The target is a PRD domain-containing protein from Selenomonas.

Target sequence: MMLDAQFDVDMPEDEAGFIAMHLIDAQLDLKQPMADKILHLIEEISNIVRRTCGIEFDKDSLPYYRFVTHLKFFAQRMFSGVNPPQDDVDEEMEAMVQKKYQRAHECVEKIAAFLARKYRYAVSGDEQFYLMIHIAKIIRKSQE

Starting nanobody (VHH), numbered sequentially along its chain: EVQLVESGGGLVQAGGSLRLSCVASGIPFFRYSSAWYRQPPGNERDWVATIGTHGTVYADSVKGRFTVSRDNAKNTLYLQMNSLEPEDTATYYCWDGKHAIWGQGTLVTVSS

Predicted structure:
Amino acid sequence: MMLDAQFDVDMPEDEAGFIAMHLIDAQLDLKQPMADKILHLIEEISNIVRRTCGIEFDKDSLPYYRFVTHLKFFAQRMFSGVNPPQDDVDEEMEAMVQKKYQRAHECVEKIAAFLARKYRYAVSGDEQFYLMIHIAKIIRKSQE
Amino acid sequence: EVQLVESGGGLVQAGGSLRLSCVASGIPFFRYSSAWYRQPPGNERDWVATIGTHGTVYADSVKGRFTVSRDNAKNTLYLQMNSLEPEDTATYYCWDGKHAIWGQGTLVTVSS
């Protein structure tokens, strides 16, 4: 799995194991229940956030609960093939938030690249904006 | 109206180079992640590269051979493709994250 090496997720032990994991993943994607796919995606995105932002989650916090809840609905839309809603977020507000929360923005860009690579999913600007807001709140909480 | 127009595709021999362009019209481009995808004949669309404010990430199959760049003054995304292989034959698409839109694609054919 190319993404595993890039994002420090679990890795197969060798090349033969890597090939077997790819074949198993393809078969499981056809038979895997939706809930398991959603939970796995939440874990993958959470790992990107933790490593990119250099934080540990406070799993008892409201920002963490809201972040995971947002990821659940995001994953449900993504795996169900539902087109993301267009909110037409104001460009001046987007630019201001991106400038103020650059670490969260960097993290969202890595999440977008990961989703494109592994899931061939093109994350919209509105989706990236809302992810950035949630991640910014997580970062702020970790600094308390 | 926002449109993305890819160009620069064509027929090239293996080992050759091509430069693809994606021009956005109607609004400023590239505050968000932009990407190149490709669809080989008879296959699913696959990811090539993503460029954002904080860096560029490439598919392993194109690393070292392909380079993505942007020219904000021309509102254009580029894909420089070097050391082309027959497996690179595909219709290449650009994607803009701000508007969640795709271009129409440009065909690249690499002959052996």

Every structure and binding effect described here is predicted by computation, and none is measured in a laboratory.

Problem: What happens when Y32F removes a hydroxyl group from the binder's CDR1?

Solution: Predicted affinity stays about the same. Y32 hydrogen-bonds to target E94 and rests against E94 and G125. F32 gives up the bond but keeps both neighbours and adds target Q98 and Q128, so the hydroxyl appears dispensable. The starting design remains the template, the best design so far and the basis for the next mutant.

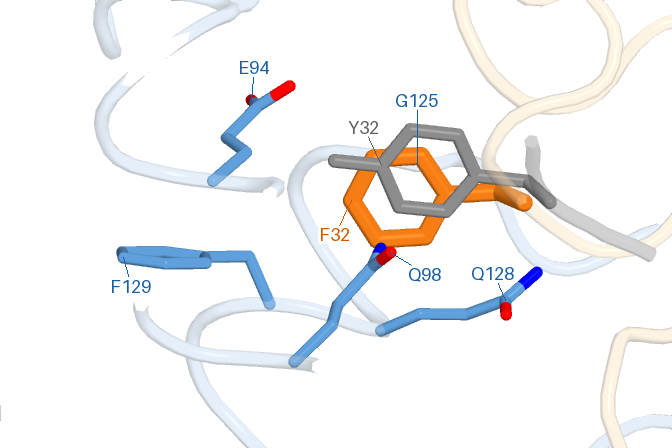
Y32F, with the old side chain in gray, the new one in orange, and target E94, Q98, G125 and Q128 in blue. Dashes in these pictures mark polar contacts in a single prediction; the text counts only contacts that most of the models share.

Problem: G55L gives a glycine in CDR2 a branched, nonpolar side chain. How does the mutant fare?

Solution: Computed binding goes up sharply. Glycine only grazes target E109, whereas leucine lies against E109, K110 and A113 on a target helix. Even charged residues have nonpolar stems, and covering these probably helps. Binder Y32 also gains target Q128, and binder V57 moves from target A113 to F7. This mutant becomes the template.

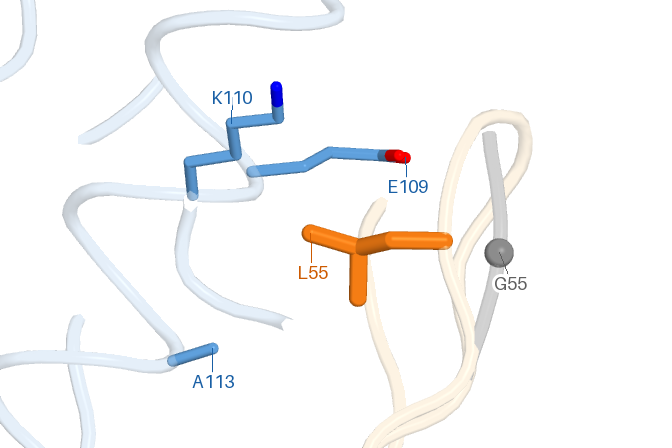
G55L beside target E109, K110 and A113.

Problem: What comes of combining Y32Q in CDR1 with G52H and H54Y in CDR2?

Solution: The mutant is far inferior by the score. In the template, Y32 meets target E94, G125 and Q128, G52 skims E109, and H54 lies along H105, E106 and E109. The mutant has no reliable placement on the target, so the loss cannot be traced to one mutation. The template stands.

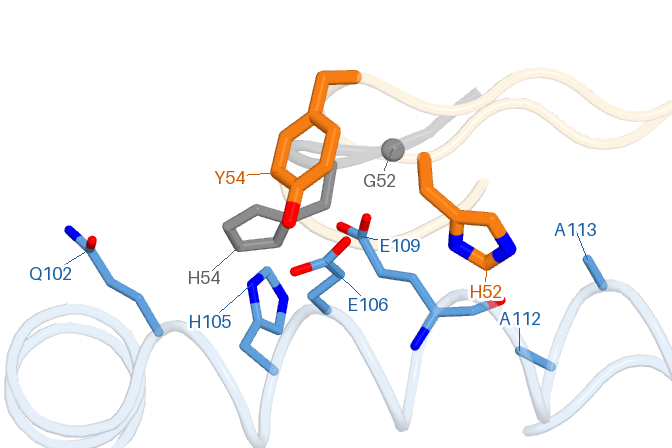
H54Y and G52H near target H105, E106, E109 and A112.

Problem: A100Q puts a longer, polar side chain in CDR3. What is the effect?

Solution: Predicted affinity decreases steeply. Glutamine keeps alanine's contact with target S124 and adds Q86, while binder V57 loses target F7. These small changes do not readily explain so large a drop. The template keeps A100.

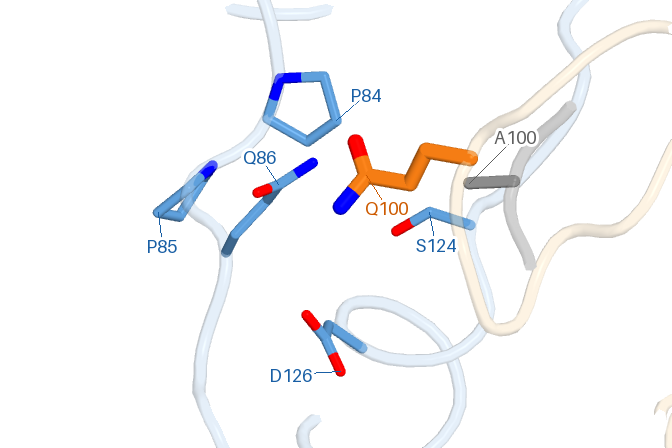
A100Q with target P84, Q86 and S124.

Problem: Suppose Y32K in CDR1 comes with W95M and A100T in CDR3. What follows?

Solution: Computed binding goes far down, and the mutant is set aside. The template has Y32 against target E94, W95 against A122 and A100 against S124, but no dependable pose emerges for their replacements. Lysine could in principle pair with E94. Removing two aromatic rings may cost more, though the three effects cannot be separated.

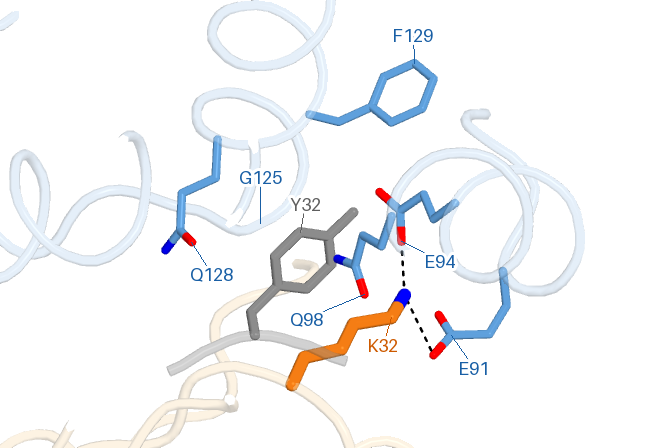
Y32K among target E91, E94, Q98 and Q128.

Problem: How does the binder respond when G52L turns another CDR2 glycine into leucine?

Solution: The mutant is about level by the score. Where glycine hardly reaches target E109, leucine contacts E109 and A112, and the pose shifts. Binder S33, W47 and T53 gain contacts with target V123, R120 and H105, respectively, but binder R31 and Y32 lose hydrogen bonds to target Q98 and E94. Gains and losses seem to cancel, and the template is unchanged.

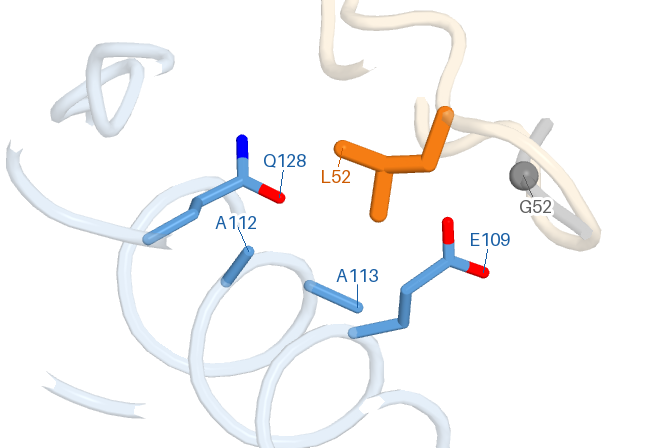
G52L next to target E109, A112 and A113.

Problem: Two tyrosines are replaced, by Y32L in CDR1 and Y58A in CDR2. What results?

Solution: The modelled interface deteriorates badly. L32 touches target Q98, H105, G125 and Q128 but no longer E94. A58 lacks the backbone hydrogen bond that Y58 makes to target Q6, and binder R31 and V57 also lose contacts. Either mutation could be responsible, and neither is kept.

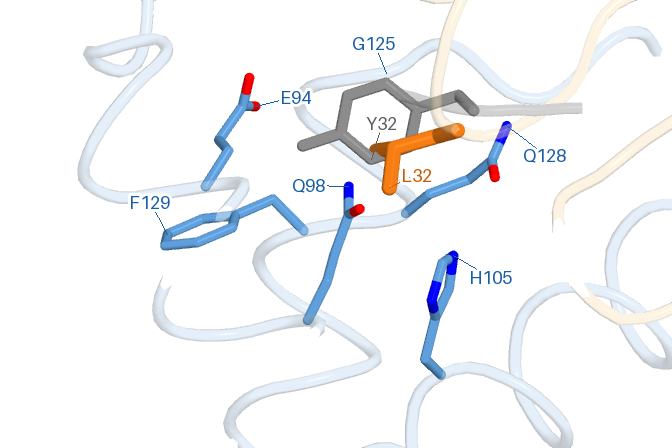
Y32L with target E94, Q98, H105 and Q128.

Problem: T53D adds a negative charge to CDR2, and G97R a positive one to CDR3. Where does that leave the design?

Solution: Predicted affinity decreases greatly. In the template, backbone hydrogen bonds link T53 to target E109 and G97 to target G125. The mutant cannot be placed with confidence. Aspartate may repel E109, and arginine may crowd the close approach of the two backbones, but neither mutation is tried alone. Both are discarded.

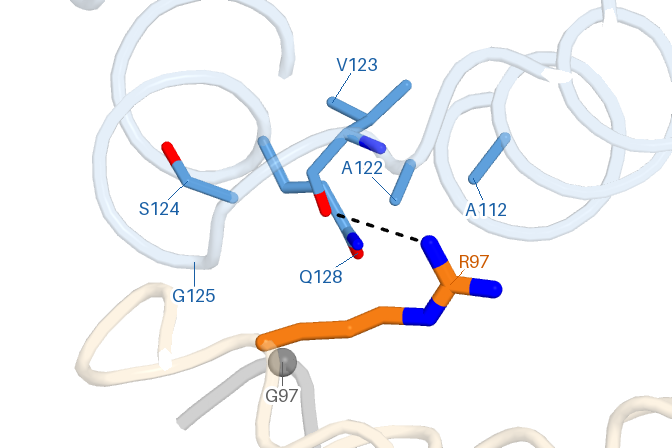
G97R near target V123, S124, G125 and Q128.

Problem: What do two conservative mutations, T50V in CDR2 and K98R in CDR3, do together?

Solution: By the score, this mutant is much inferior. The template's T50 sits against target A113, and its K98 forms a salt bridge with target E94. Valine preserves shape and arginine preserves charge, yet no convincing pose is found, leaving the cause unexplained. The template stays.

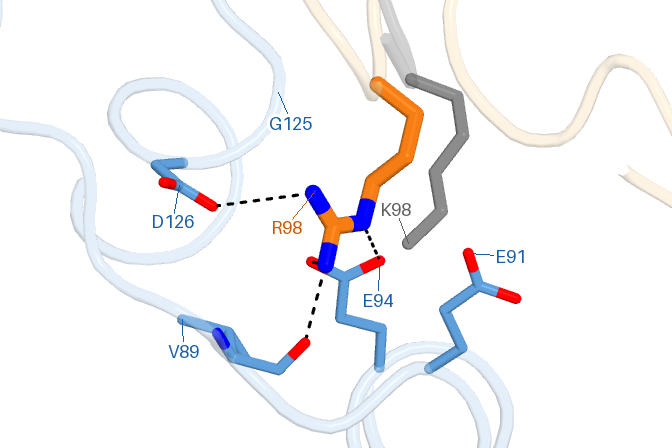
K98R beside target V89, E91 and E94.

Problem: Consider S33Y in CDR1 with T53S and Y58F in CDR2. Which way does the prediction move?

Solution: Computed binding goes down. Y33 presses on target A112 and Q128, which serine only brushes, and S53 retains the backbone bond to target E109. However, F58 loses the bond to target Q6, and binder R31 and Y32 lose theirs to target Q98 and E94. These losses may outweigh the added packing and a new salt bridge from binder E44 to target R120. Nothing carries forward.

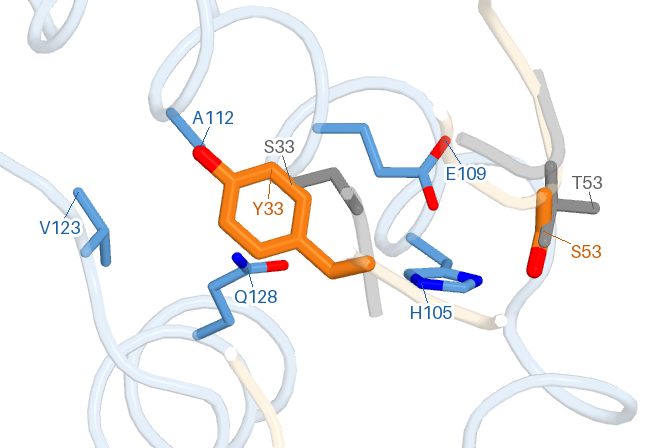
S33Y and T53S with target E109, A112 and Q128.

Problem: What if neighbouring CDR2 residues change, through L55Y and T56S?

Solution: There is a large decrease in predicted affinity, so the template holds. L55 covers target E109, K110 and A113, while T56 has no lasting partner. The mutant's position is too uncertain to read contacts from. A poor fit of the bigger ring against the helix is plausible, although T56S could also disturb the loop.

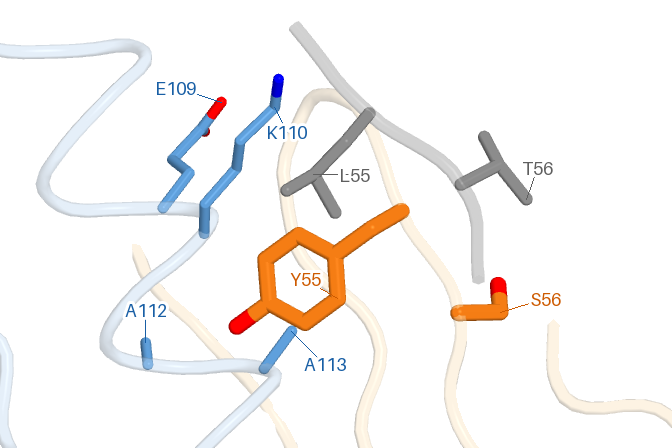
L55Y and T56S near target E109, K110 and A113.

Problem: Y32L is now paired with W95F in CDR3. How does this pair do?

Solution: The modelled interface deteriorates severely. F95 keeps tryptophan's contact with target A122 and adds V123. L32, though, only skims target E94 and Q98, without tyrosine's packing or hydrogen bond, and binder R31 loses its bond to Q98. The contacts point toward position 32 without proving it responsible. The pair is dropped.

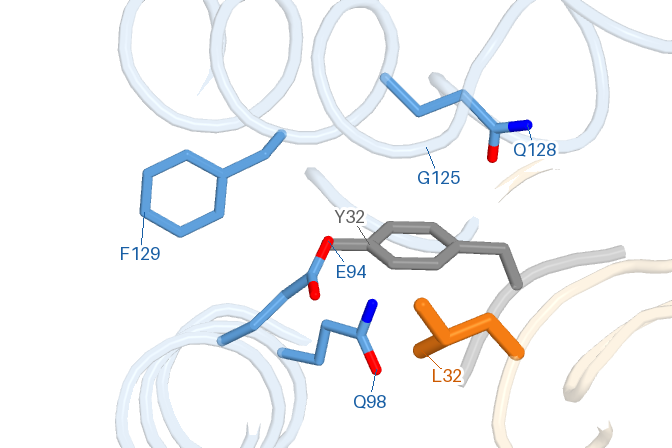
Y32L beside target E94, Q98, G125 and Q128.

Problem: Y32F, G52L and A100Q, one in each CDR, have each been tried singly. What happens when they are combined?

Solution: The mutant is superior by the score and becomes the template. The pose shifts, and F32 lies along target E91, E94, A95 and Q98, leaving behind tyrosine's packing with G125 and Q128. L52 reaches target E109 and A112, and Q100 adds target P84 to S124. Binder W47 gains packing and a backbone hydrogen bond with target R120. Alone, two of these mutations change little and A100Q is very costly, so the benefit seems to depend on the combination, perhaps through the new pose.

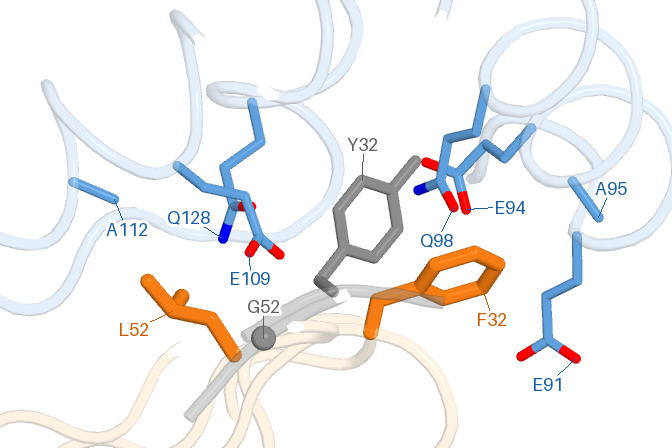
Y32F and G52L with target E91, E94, A95, Q98, E109 and A112.

Problem: A35L enlarges a small side chain at the end of CDR1. What does that do?

Solution: Computed binding goes down a long way. Leucine makes firm contact with target A122, which alanine scarcely reaches, but binder Y37 loses its packing there and binder W47 its backbone bond to target R120. The extra bulk probably displaces useful neighbours. The template retains A35.

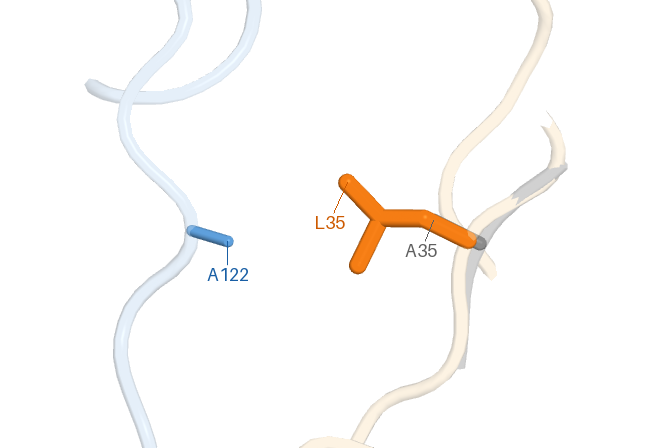
A35L at target A122, with the old binder laid onto the new pose.

Problem: F30S in CDR1 and H54T in CDR2 exchange rings for small hydroxyl-bearing side chains. What is the outcome?

Solution: Predicted affinity increases. F30 has no stable partner, whereas S30 hydrogen-bonds to target E91. T54 preserves histidine's packing and backbone bond with target E109 and adds another hydrogen bond to it, as binder T53 loses one. Hydroxyl donors suit these glutamates, which may explain the gain, though neither mutation can be credited alone. Both enter the template.

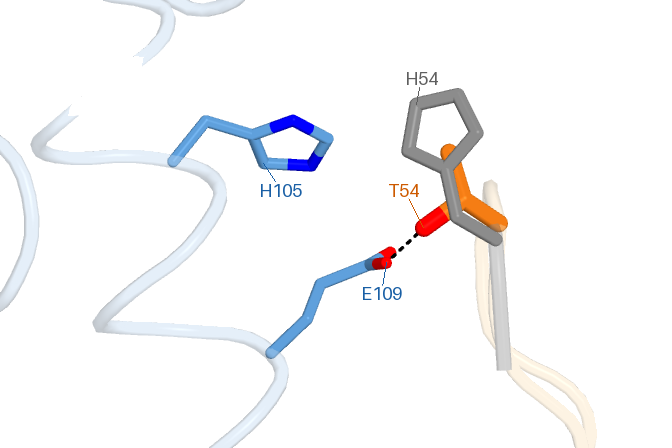
H54T beside target H105 and E109.

Problem: How does the design fare with two new threonines in CDR1, from P28T and S34T?

Solution: The modelled interface improves, and both mutations are kept. Neither position touches the target steadily before or after, so the effect is presumably indirect. Binder R31 gains packing against target E91, and binder K63 no longer sits near the like-charged target R117. However, binder D60 loses a salt bridge to R117, and the contacts give no clear explanation.

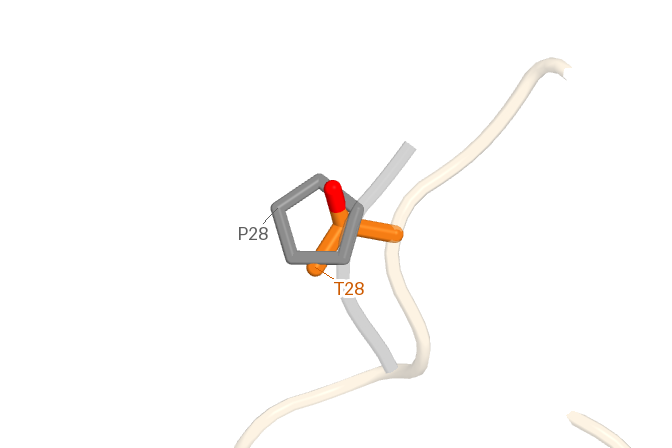
P28T, with no target residue close enough to be drawn.

This last mutant is the best overall and is far superior to the start by the score. It carries P28T, F30S, Y32F, S34T, G52L, H54T, G55L and A100Q.

Final sequence: EVQLVESGGGLVQAGGSLRLSCVASGITFSRFSTAWYRQPPGNERDWVATILTTLTVYADSVKGRFTVSRDNAKNTLYLQMNSLEPEDTATYYCWDGKHQIWGQGTLVTVSS

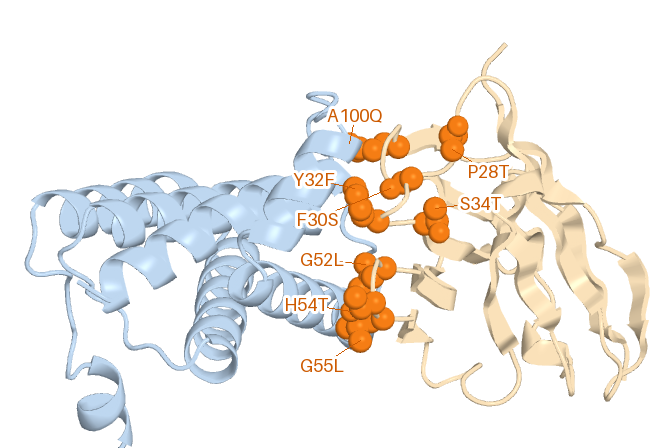
The whole final complex, with the target in pale blue, the binder in pale orange and the side chains that differ from the start as orange spheres.

What, then, does this target want? Along its helix around E109, the predictions favor nonpolar packing beside small hydrogen-bonding residues: binder L55, the clearest single gain, with T53 and T54. Against target E91 to Q98, they favor an aromatic ring at binder position 32, supported by polar S30 and positive R31 and K98. Binder F32, L52 and Q100 are favored as a set, and so are T28 and T34.

At the target's R120 to G125 loop, the favored design retains aromatic Y37, W47 and W95, acidic D46 for a salt bridge, and G97 for a bond between backbones. The predictions argue against leucine's bulk at binder position 35 and against A100Q alone. Less certainly, since these mutations always come with others, they disfavor nonaromatic residues at 32, tyrosine at 55, smaller residues at 95 and new charges at 53 and 97.